Researcher: The target is the phosphotransferase system EIIB component type 2/3 domain-containing protein from the Terrabacteria group.

Target sequence: MAGKMKHILLSCGSGIVTSTIARKKVEALLDEHGYKGQYEITQVPLASAPEKSRNYDFIVATSIAPTELHCPYVNGVPYLMGRGTEATDQQILKLMEE

Starting minibinder sequence: SIVRASFDQAKNMMDFILDLVKEAGDSKETLRKMDEAYKKYLSLKKKAENGELSDRETIRRAQMIYDEYIEIAVRAFLELENNQ

Modelled complex:
């Protein structure tokens, strides 16, 4: 039985390049672990994240965490650097199964 | 406080990124640009400690400086990959 669709917020504080890198890394992780077609990623400005977080399963962000998030926060900076990603991978995969 | 927690989070991540840049053997120009952004962070922290900015404005500016720091490092890593 397929799991429910997961709605993931993605927010990078700076340029489109960093958002694209982080998005691609998250997509690759999820697709490689059998979640293709079971998630949607929505990219938002960081200032919009607190309000939108009420309707999302978790957020991956590469900037300072907003003060009023209503879903779990994942620090995506390791994906930008391509190093130290294992803990971040495990955190995201755990959130997919909740 | 929320402001202090934000500065602590930013500093921890900037230190992590700097270590990765140094390990990669990146250029002195990249390190200089990162140091310039770090000095902006220190200046902002001092202004916040002196009560010169609201919490909201402080966090907004800290986010901008932190994003600049990350962008410098990410661009340097992308250039290394393209030159390999």
């Amino acid at each position: 039985m397929a799991g429910k669709m997961k709605h993931i917020l993605l927010s990078c504080g700076s340029g489109i390049v960093t958002s694209t890198i982080a998005r691609k890394k998250v997509e690759a992780l999820l697709d490689e672990h059998g979640y293709k077609g079971q998630y949607e990623i929505t990219q938002v400005p960081l200032a919009s994240a607190p309000e939108k977080s009420r309707n999302y399963d978790f957020i991956v962000a590469t900037s300072i965490a907003p003060t009023e998030l209503h879903c779990p926060y994942v620090n995506g900076v390791p994906y930008l650097m391509g190093r130290g990603t294992e803990a971040t991978d495990q955190q995201i995969l755990k959130l997919m199964e909740e | 406080s929320i402001v202090r927690a934000s500065f602590d989070q930013a500093k921890n991540m900037m230190d992590f990124i700097l270590d990765l840049v140094k390990e990669a053997g990146d250029s002195k120009e990249t390190l200089r640009k990162m140091d310039e952004a770090y000095k902006k962070y220190l200046s902002l922290k001092k202004k916040a400690e002196n009560g010169e900015l609201s919490d909201r404005e402080t966090i907004r500016r800290a986010q901008m400086i932190y994003d600049e720091y990350i962008e410098i490092a990410v661009r340097a890593f992308l250039e290394l990959e393209n030159n390999q």

Modeller: All the structures and outcomes here are computed predictions, untested by experiment.

Researcher: Binder Phe77, on helix 3, rests against target Met81. Is F77L predicted to leave the target bound more firmly than the starting design does?

Modeller: No, about as firmly, so the start remains our baseline. Leucine only grazes Met81, which suggests that the ring's fuller contact is dispensable.

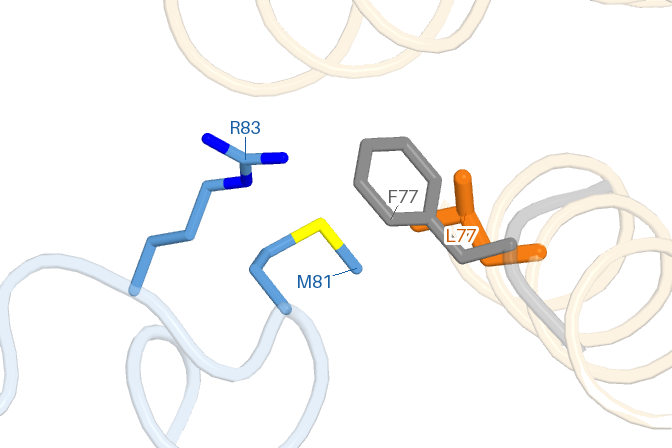
F77L beside target Met81 and Arg83, with the old side chain gray, the new one orange and target residues blue. Throughout, dashed lines are the polar contacts of just the one model drawn; some don't hold up in repeat predictions, and the text doesn't count them.

Researcher: Binder Leu20, on helix 1, lies against target Met81 and Arg83. Does L20S strengthen or weaken the modelled complex?

Modeller: It strengthens it greatly, and this variant becomes the baseline. Serine keeps the Met81 contact. Elsewhere, binder Gln9 gains a hydrogen bond to target Tyr73 and binder Phe16 replaces Met13 against target Val77, though binder Asp67 loses its bond to target Ser63. A smaller side chain may let helix 1 settle more favorably.

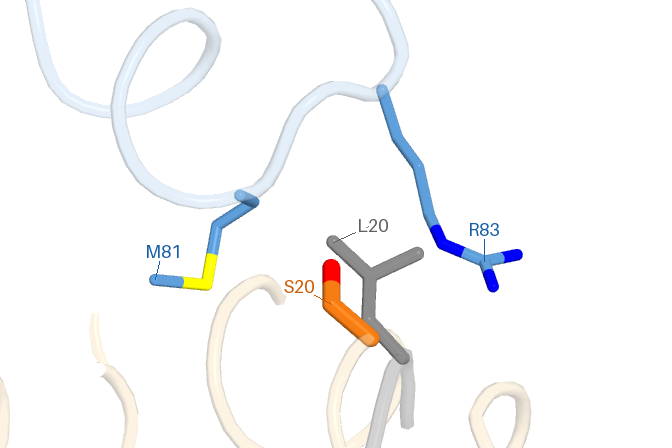
L20S with target Met81 and Arg83.

Researcher: Binder Ala62, on helix 3, scarcely reaches target Ile64. Could you tell me whether A62L improves the predicted affinity?

Modeller: Yes, it improves, and A62L joins the baseline. Leucine sits against Ile64, probably burying hydrophobic surface that alanine is too short to cover.

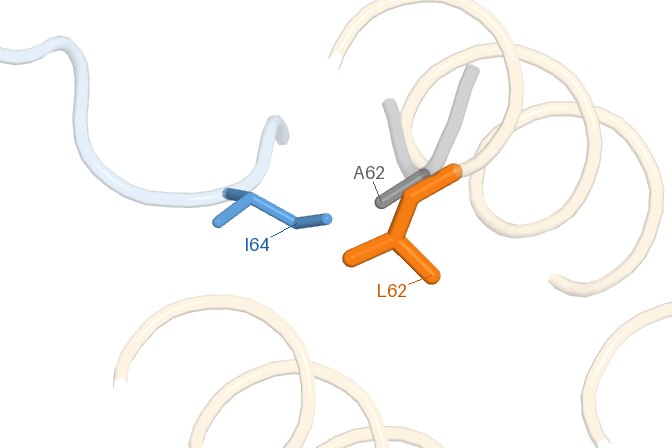
A62L with target Ile64.

Researcher: Binder Glu23, on helix 1, forms a salt bridge with target Arg83. Is the target expected to be held more firmly with E23D?

Modeller: No, about as firmly, so Glu23 stays. Aspartate makes the same bridge, apparently reaching the arginine despite its shorter side chain.

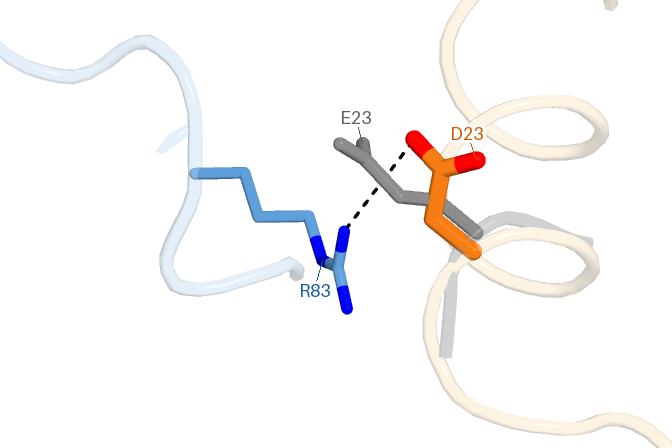
E23D with target Arg83.

Researcher: Binder Ala24, on helix 1, brushes target Arg83, while binder Ala73, on helix 3, meets target Met81. Does A24I+A73G strengthen or weaken the predicted complex?

Modeller: It weakens it, and neither mutation is kept. Ile24 finds no lasting contact, and Gly73 hardly reaches Met81. Glycine removes a methyl group and tends to loosen helices, which could explain the loss, but the isoleucine may contribute too.

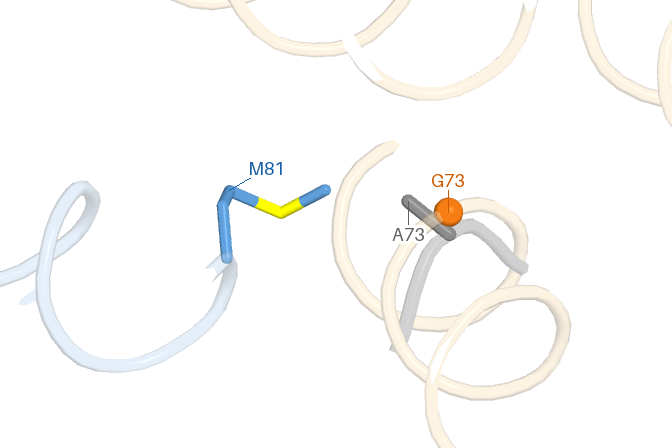
A73G with target Met81.

Researcher: Binder Ile17, on helix 1, nestles against target Val77 and Met81, and binder Tyr66, on helix 3, against target Ser63 and Ile64. Does I17R+Y66F improve the computed affinity?

Modeller: No, it drops sharply, and the baseline stands. The binder cannot be placed reliably on the target, so there are no new contacts to interpret. A charge facing hydrophobic residues is a plausible cause, though this variant cannot separate the mutations.

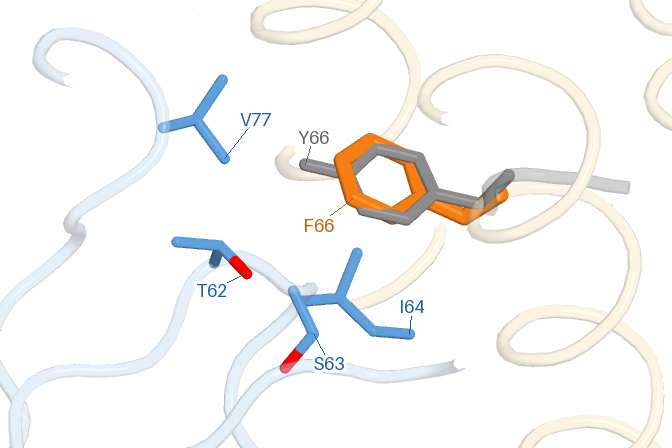
Y66F with target Thr62, Ser63, Ile64 and Val77.

Researcher: Binder Phe16, on helix 1, covers target Val77, Pro78, Met81 and Arg83. I'm curious whether F16W gives a firmer predicted hold than the baseline.

Modeller: No, much the same hold, and Phe16 stays. Tryptophan keeps all those partners except Val77, while binder Ser20 loses touch with target Met81. The larger ring seems to be accommodated without adding anything useful.

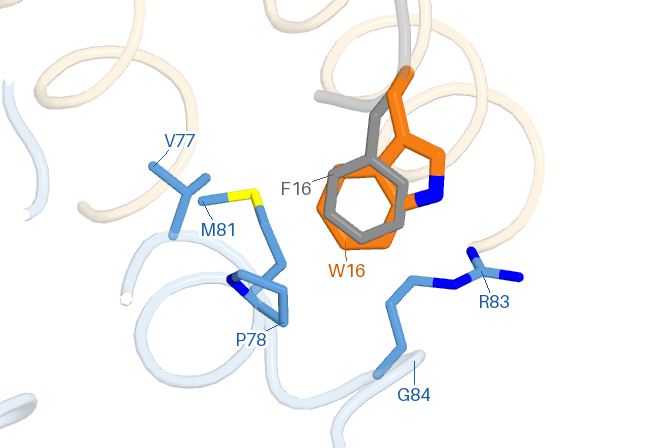
F16W with target Val77, Pro78, Met81, Arg83 and Gly84.

Researcher: I17M+E23Y changes both the binder's isoleucine against target Val77 and Met81 and its glutamate paired with target Arg83. Is the modelled complex stronger or weaker?

Modeller: Neither, so the baseline is unchanged. Met17 keeps the same hydrophobic partners, while Tyr23 has no stable contact. Unless the effects cancel, methionine is an adequate substitute and the salt bridge contributes little.

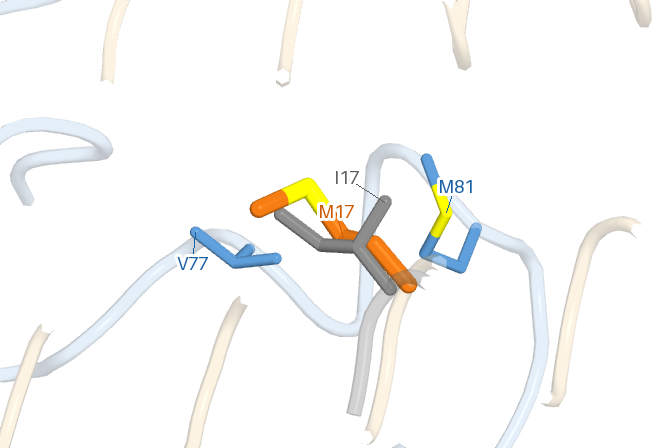
I17M with target Val77 and Met81.

Researcher: Binder Ser20 now contacts target Met81 and Arg83, with a backbone hydrogen bond to the latter. Does S20E improve the expected affinity?

Modeller: No, it drops, so serine stays. Glutamate keeps both neighbors and forms a salt bridge with Arg83. Other contacts shift: binder Tyr66 gains a hydrogen bond to target Asn75, but binder Phe16, Gln63 and Val74 lose target Val77, Leu46 and Thr18, respectively. Since leucine also fares worse than serine, small size probably matters more here than complementary charge.

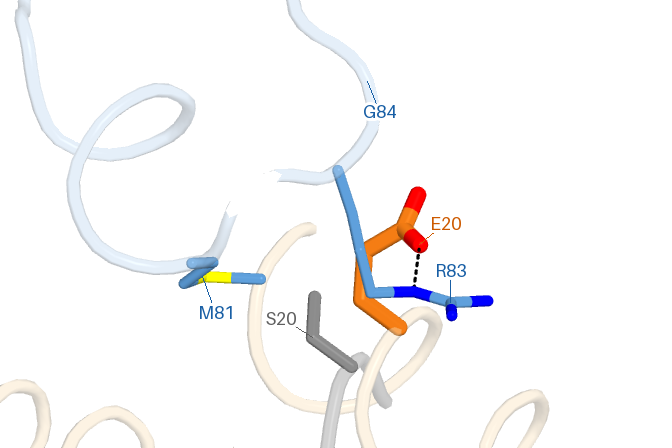
S20E with target Met81, Arg83 and Gly84.

Researcher: Binder Gln9, on helix 1, touches target Ile64 and hydrogen-bonds to the backbone of target Ala65. Binder Phe16 spans target Val77, Pro78, Met81 and Arg83. Is Q9L+F16L predicted to bind more firmly?

Modeller: No, far less firmly, and the variant is set aside. Leu9 only skims Ile64 and Ala65, and Leu16 makes no persistent contact. Leucine offers neither a hydrogen-bonding amide nor a broad ring, and either loss could matter.

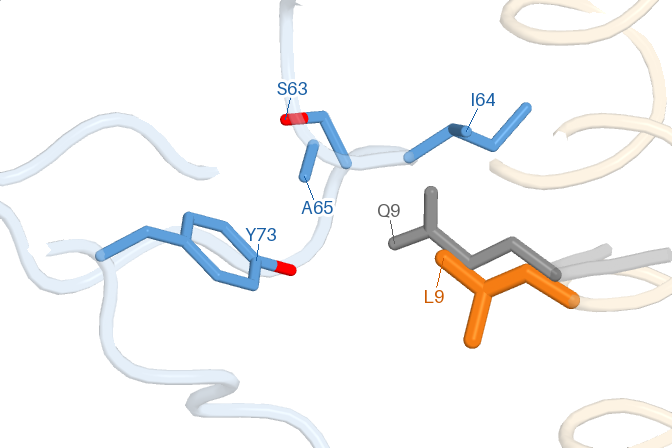
Q9L with target Ser63, Ile64, Ala65 and Tyr73.

Researcher: Binder Tyr66 leans on target Ser63 and Ile64, and binder Phe77 on target Met81. Does Y66Q+F77D strengthen or weaken the computed complex?

Modeller: It weakens it, so both rings stay. Gln66 keeps only Ile64, and Asp77 just grazes target Leu80 and Met81. Binder Ala10 also loses its contact with Ile64, and binder Gln63 its hydrogen bond to that residue's backbone. Trading rings for smaller polar groups likely costs packing, though neither mutation is isolated.

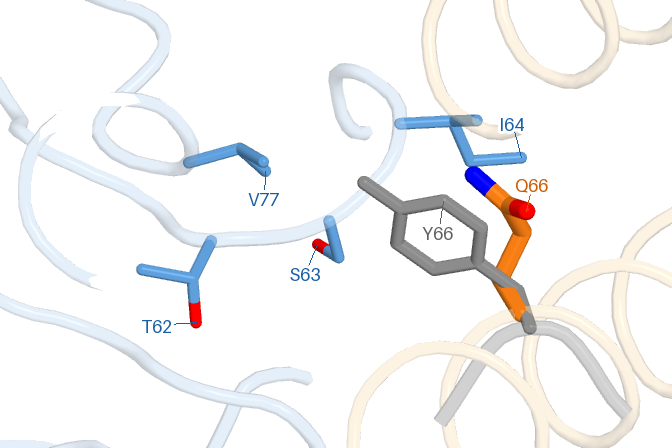
Y66Q with target Thr62, Ser63, Ile64 and Val77.

Researcher: A helical turn from that same tyrosine over target Ser63 and Ile64, binder Ile70 touches target Thr62. Could you tell me whether Y66F+I70L improves the predicted affinity?

Modeller: Yes, it improves greatly, and both mutations enter the baseline. Phe66 keeps the tyrosine's partners and adds target Val77, while Leu70 keeps Thr62 and adds target Leu80. Binder Asp67 gains a hydrogen bond to the backbone of target Ser14, although binder Ala73 loses target Met81. Removing the hydroxyl and moving the side-chain branch may together fit this hydrophobic surface better, and the credit belongs to the pair.

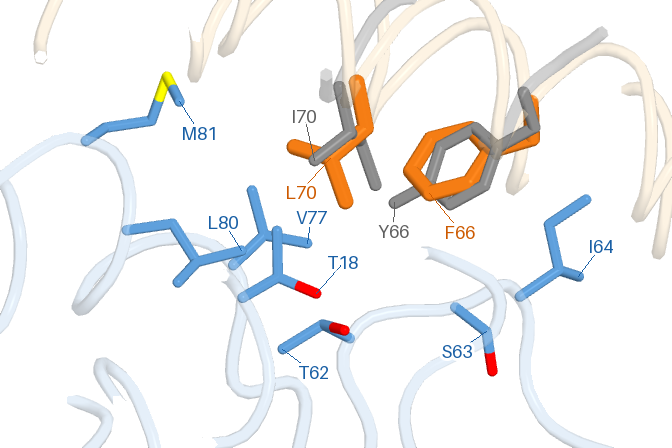
Y66F+I70L with target Thr18, Thr62, Ser63, Ile64, Val77, Leu80 and Met81.

Researcher: Binder Ile17 still sits against target Val77 and Met81. Does I17R alone leave the target more firmly bound in the prediction?

Modeller: No, far less firmly, so Ile17 stays. Arginine reaches the same residues, but binder Phe16, Ser20 and Asp67 lose packing against target Val77, Met81 and Ser14, respectively. Burying a charge among nonpolar groups is probably costly, which could also account for the I17R+Y66F result.

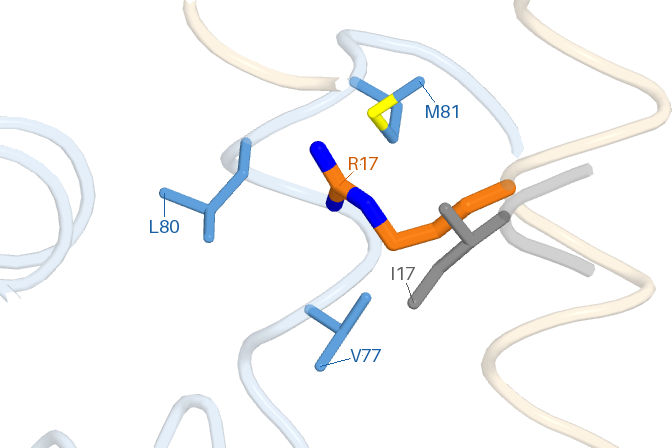
I17R with target Val77, Leu80 and Met81.

Researcher: Binder Glu71, on helix 3, makes only glancing contact with target Ser14, Gly15 and Thr18. Does E71Y strengthen or weaken the modelled complex?

Modeller: It does neither, and is not kept. Tyrosine merely brushes Ser14, so this position appears too peripheral for either side chain to contribute much.

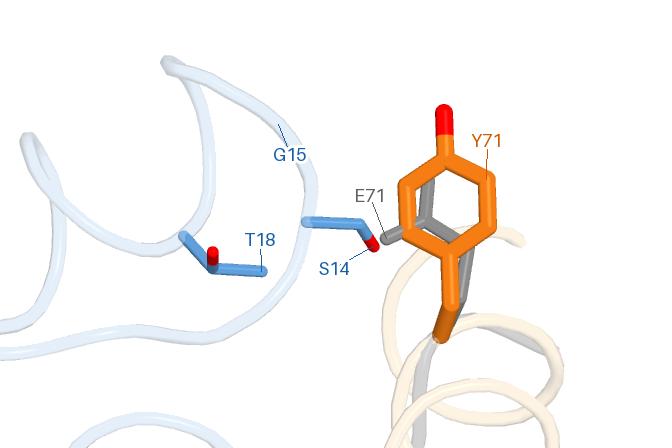
E71Y with target Ser14, Gly15 and Thr18.

Researcher: Binder Ile2, at the start of helix 1, lightly touches target Thr67. Does I2Y improve the computed affinity?

Modeller: No, it is steady, and the baseline stands. Tyrosine makes no consistent contact, suggesting that little depends on this end of the helix.

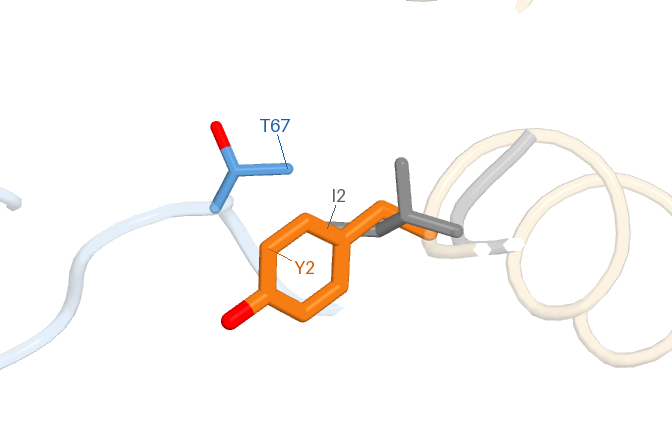
I2Y with target Thr67.

Researcher: Binder Gln9 rests on target Ile64 and now hydrogen-bonds to both the target's Ala65 backbone and its Tyr73. Is Q9W expected to hold the target more firmly?

Modeller: No, less firmly, so Gln9 stays. Tryptophan lies against target Ser63 and Ile64 but makes neither hydrogen bond. Binder Phe66 also loses Ile64, and binder Asp67 loses its packing and backbone bond with target Ser14. Bulk seems a poor replacement for the amide's polar interactions.

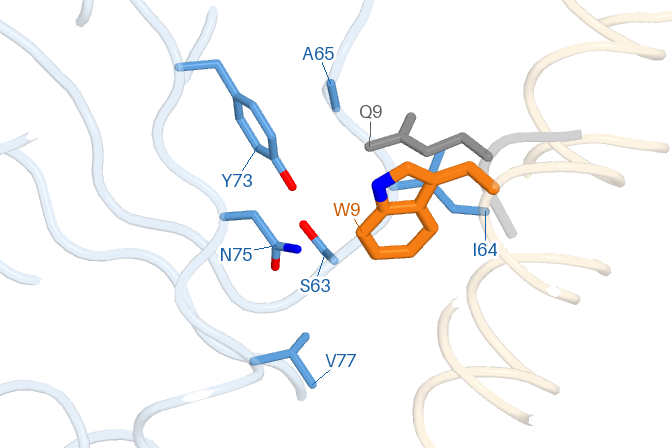
Q9W with target Ser63, Ile64, Ala65, Tyr73, Asn75 and Val77.

Researcher: Q9L+Y69F replaces that same glutamine, along with binder Tyr69 on helix 3, which has no regular target contact. Does predicted affinity improve?

Modeller: No, it drops steeply, and neither mutation is kept. Leu9 hardly reaches target Ala65 and lacks the hydrogen bonds, while Phe69 also has no regular contact. Given Q9W, losing glutamine is the likelier cause, though an effect of Y69F on the binder's fold cannot be excluded.

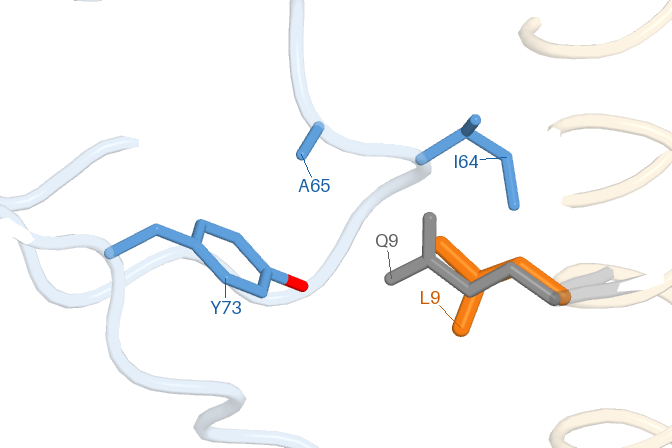
Q9L with target Ile64, Ala65 and Tyr73.

Researcher: Binder Ser6, on helix 1, just reaches target Ile64. Does S6T strengthen or weaken the predicted complex?

Modeller: It does neither, so Ser6 stays. Threonine touches Ile64 just as lightly, and its extra methyl apparently adds little. Binder Asp67 loses packing against target Ser14 without evident cost.

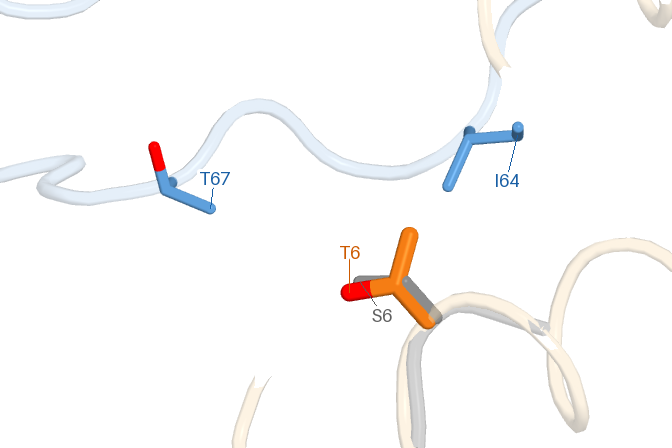
S6T with target Ile64 and Thr67.

Researcher: Which design comes out best overall?

Modeller: The one carrying L20S+A62L+Y66F+I70L. It is predicted to bind far better than the start, with a confidently modelled interface.

Final sequence: SIVRASFDQAKNMMDFILDSVKEAGDSKETLRKMDEAYKKYLSLKKKAENGELSDRETIRRLQMIFDEYLEIAVRAFLELENNQ

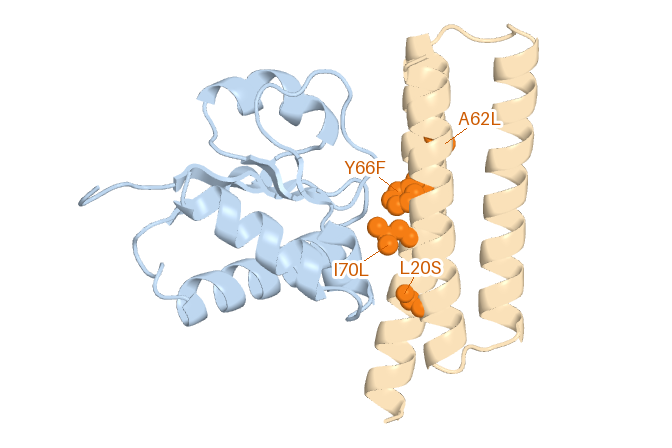
The whole final complex, with the target pale blue, the binder pale orange and the side chains that differ from the start as orange spheres.

Researcher: What does this target want from a binder?

Modeller: The predictions favor hydrophobic cover for target Ile64 and for the target patch around Val77, Leu80 and Met81. Binder helix 3 supplies Leu62 and the pair of Phe66 and Leu70, supported by Val74 and by phenylalanine or leucine at 77. Helix 1 supplies an aromatic ring at 16 and a nonpolar side chain at 17, with a small serine at 20.

They also favor well-placed polar groups, especially binder Gln9, which bonds to the target's Ala65 backbone and Tyr73. Binder Gln63 and Asp67 bond to target Ile64 and Ser14, respectively, though no variant tests them. The substitutions at binder positions 2, 6, 23 and 71 appear to make little difference.

The predictions argue against arginine at binder position 17, leucine or glutamate at 20, and replacing Gln9. Less certainly, because the evidence comes from paired mutations, they also disfavor leucine at 16, glycine at 73, and small polar side chains at 66 and 77.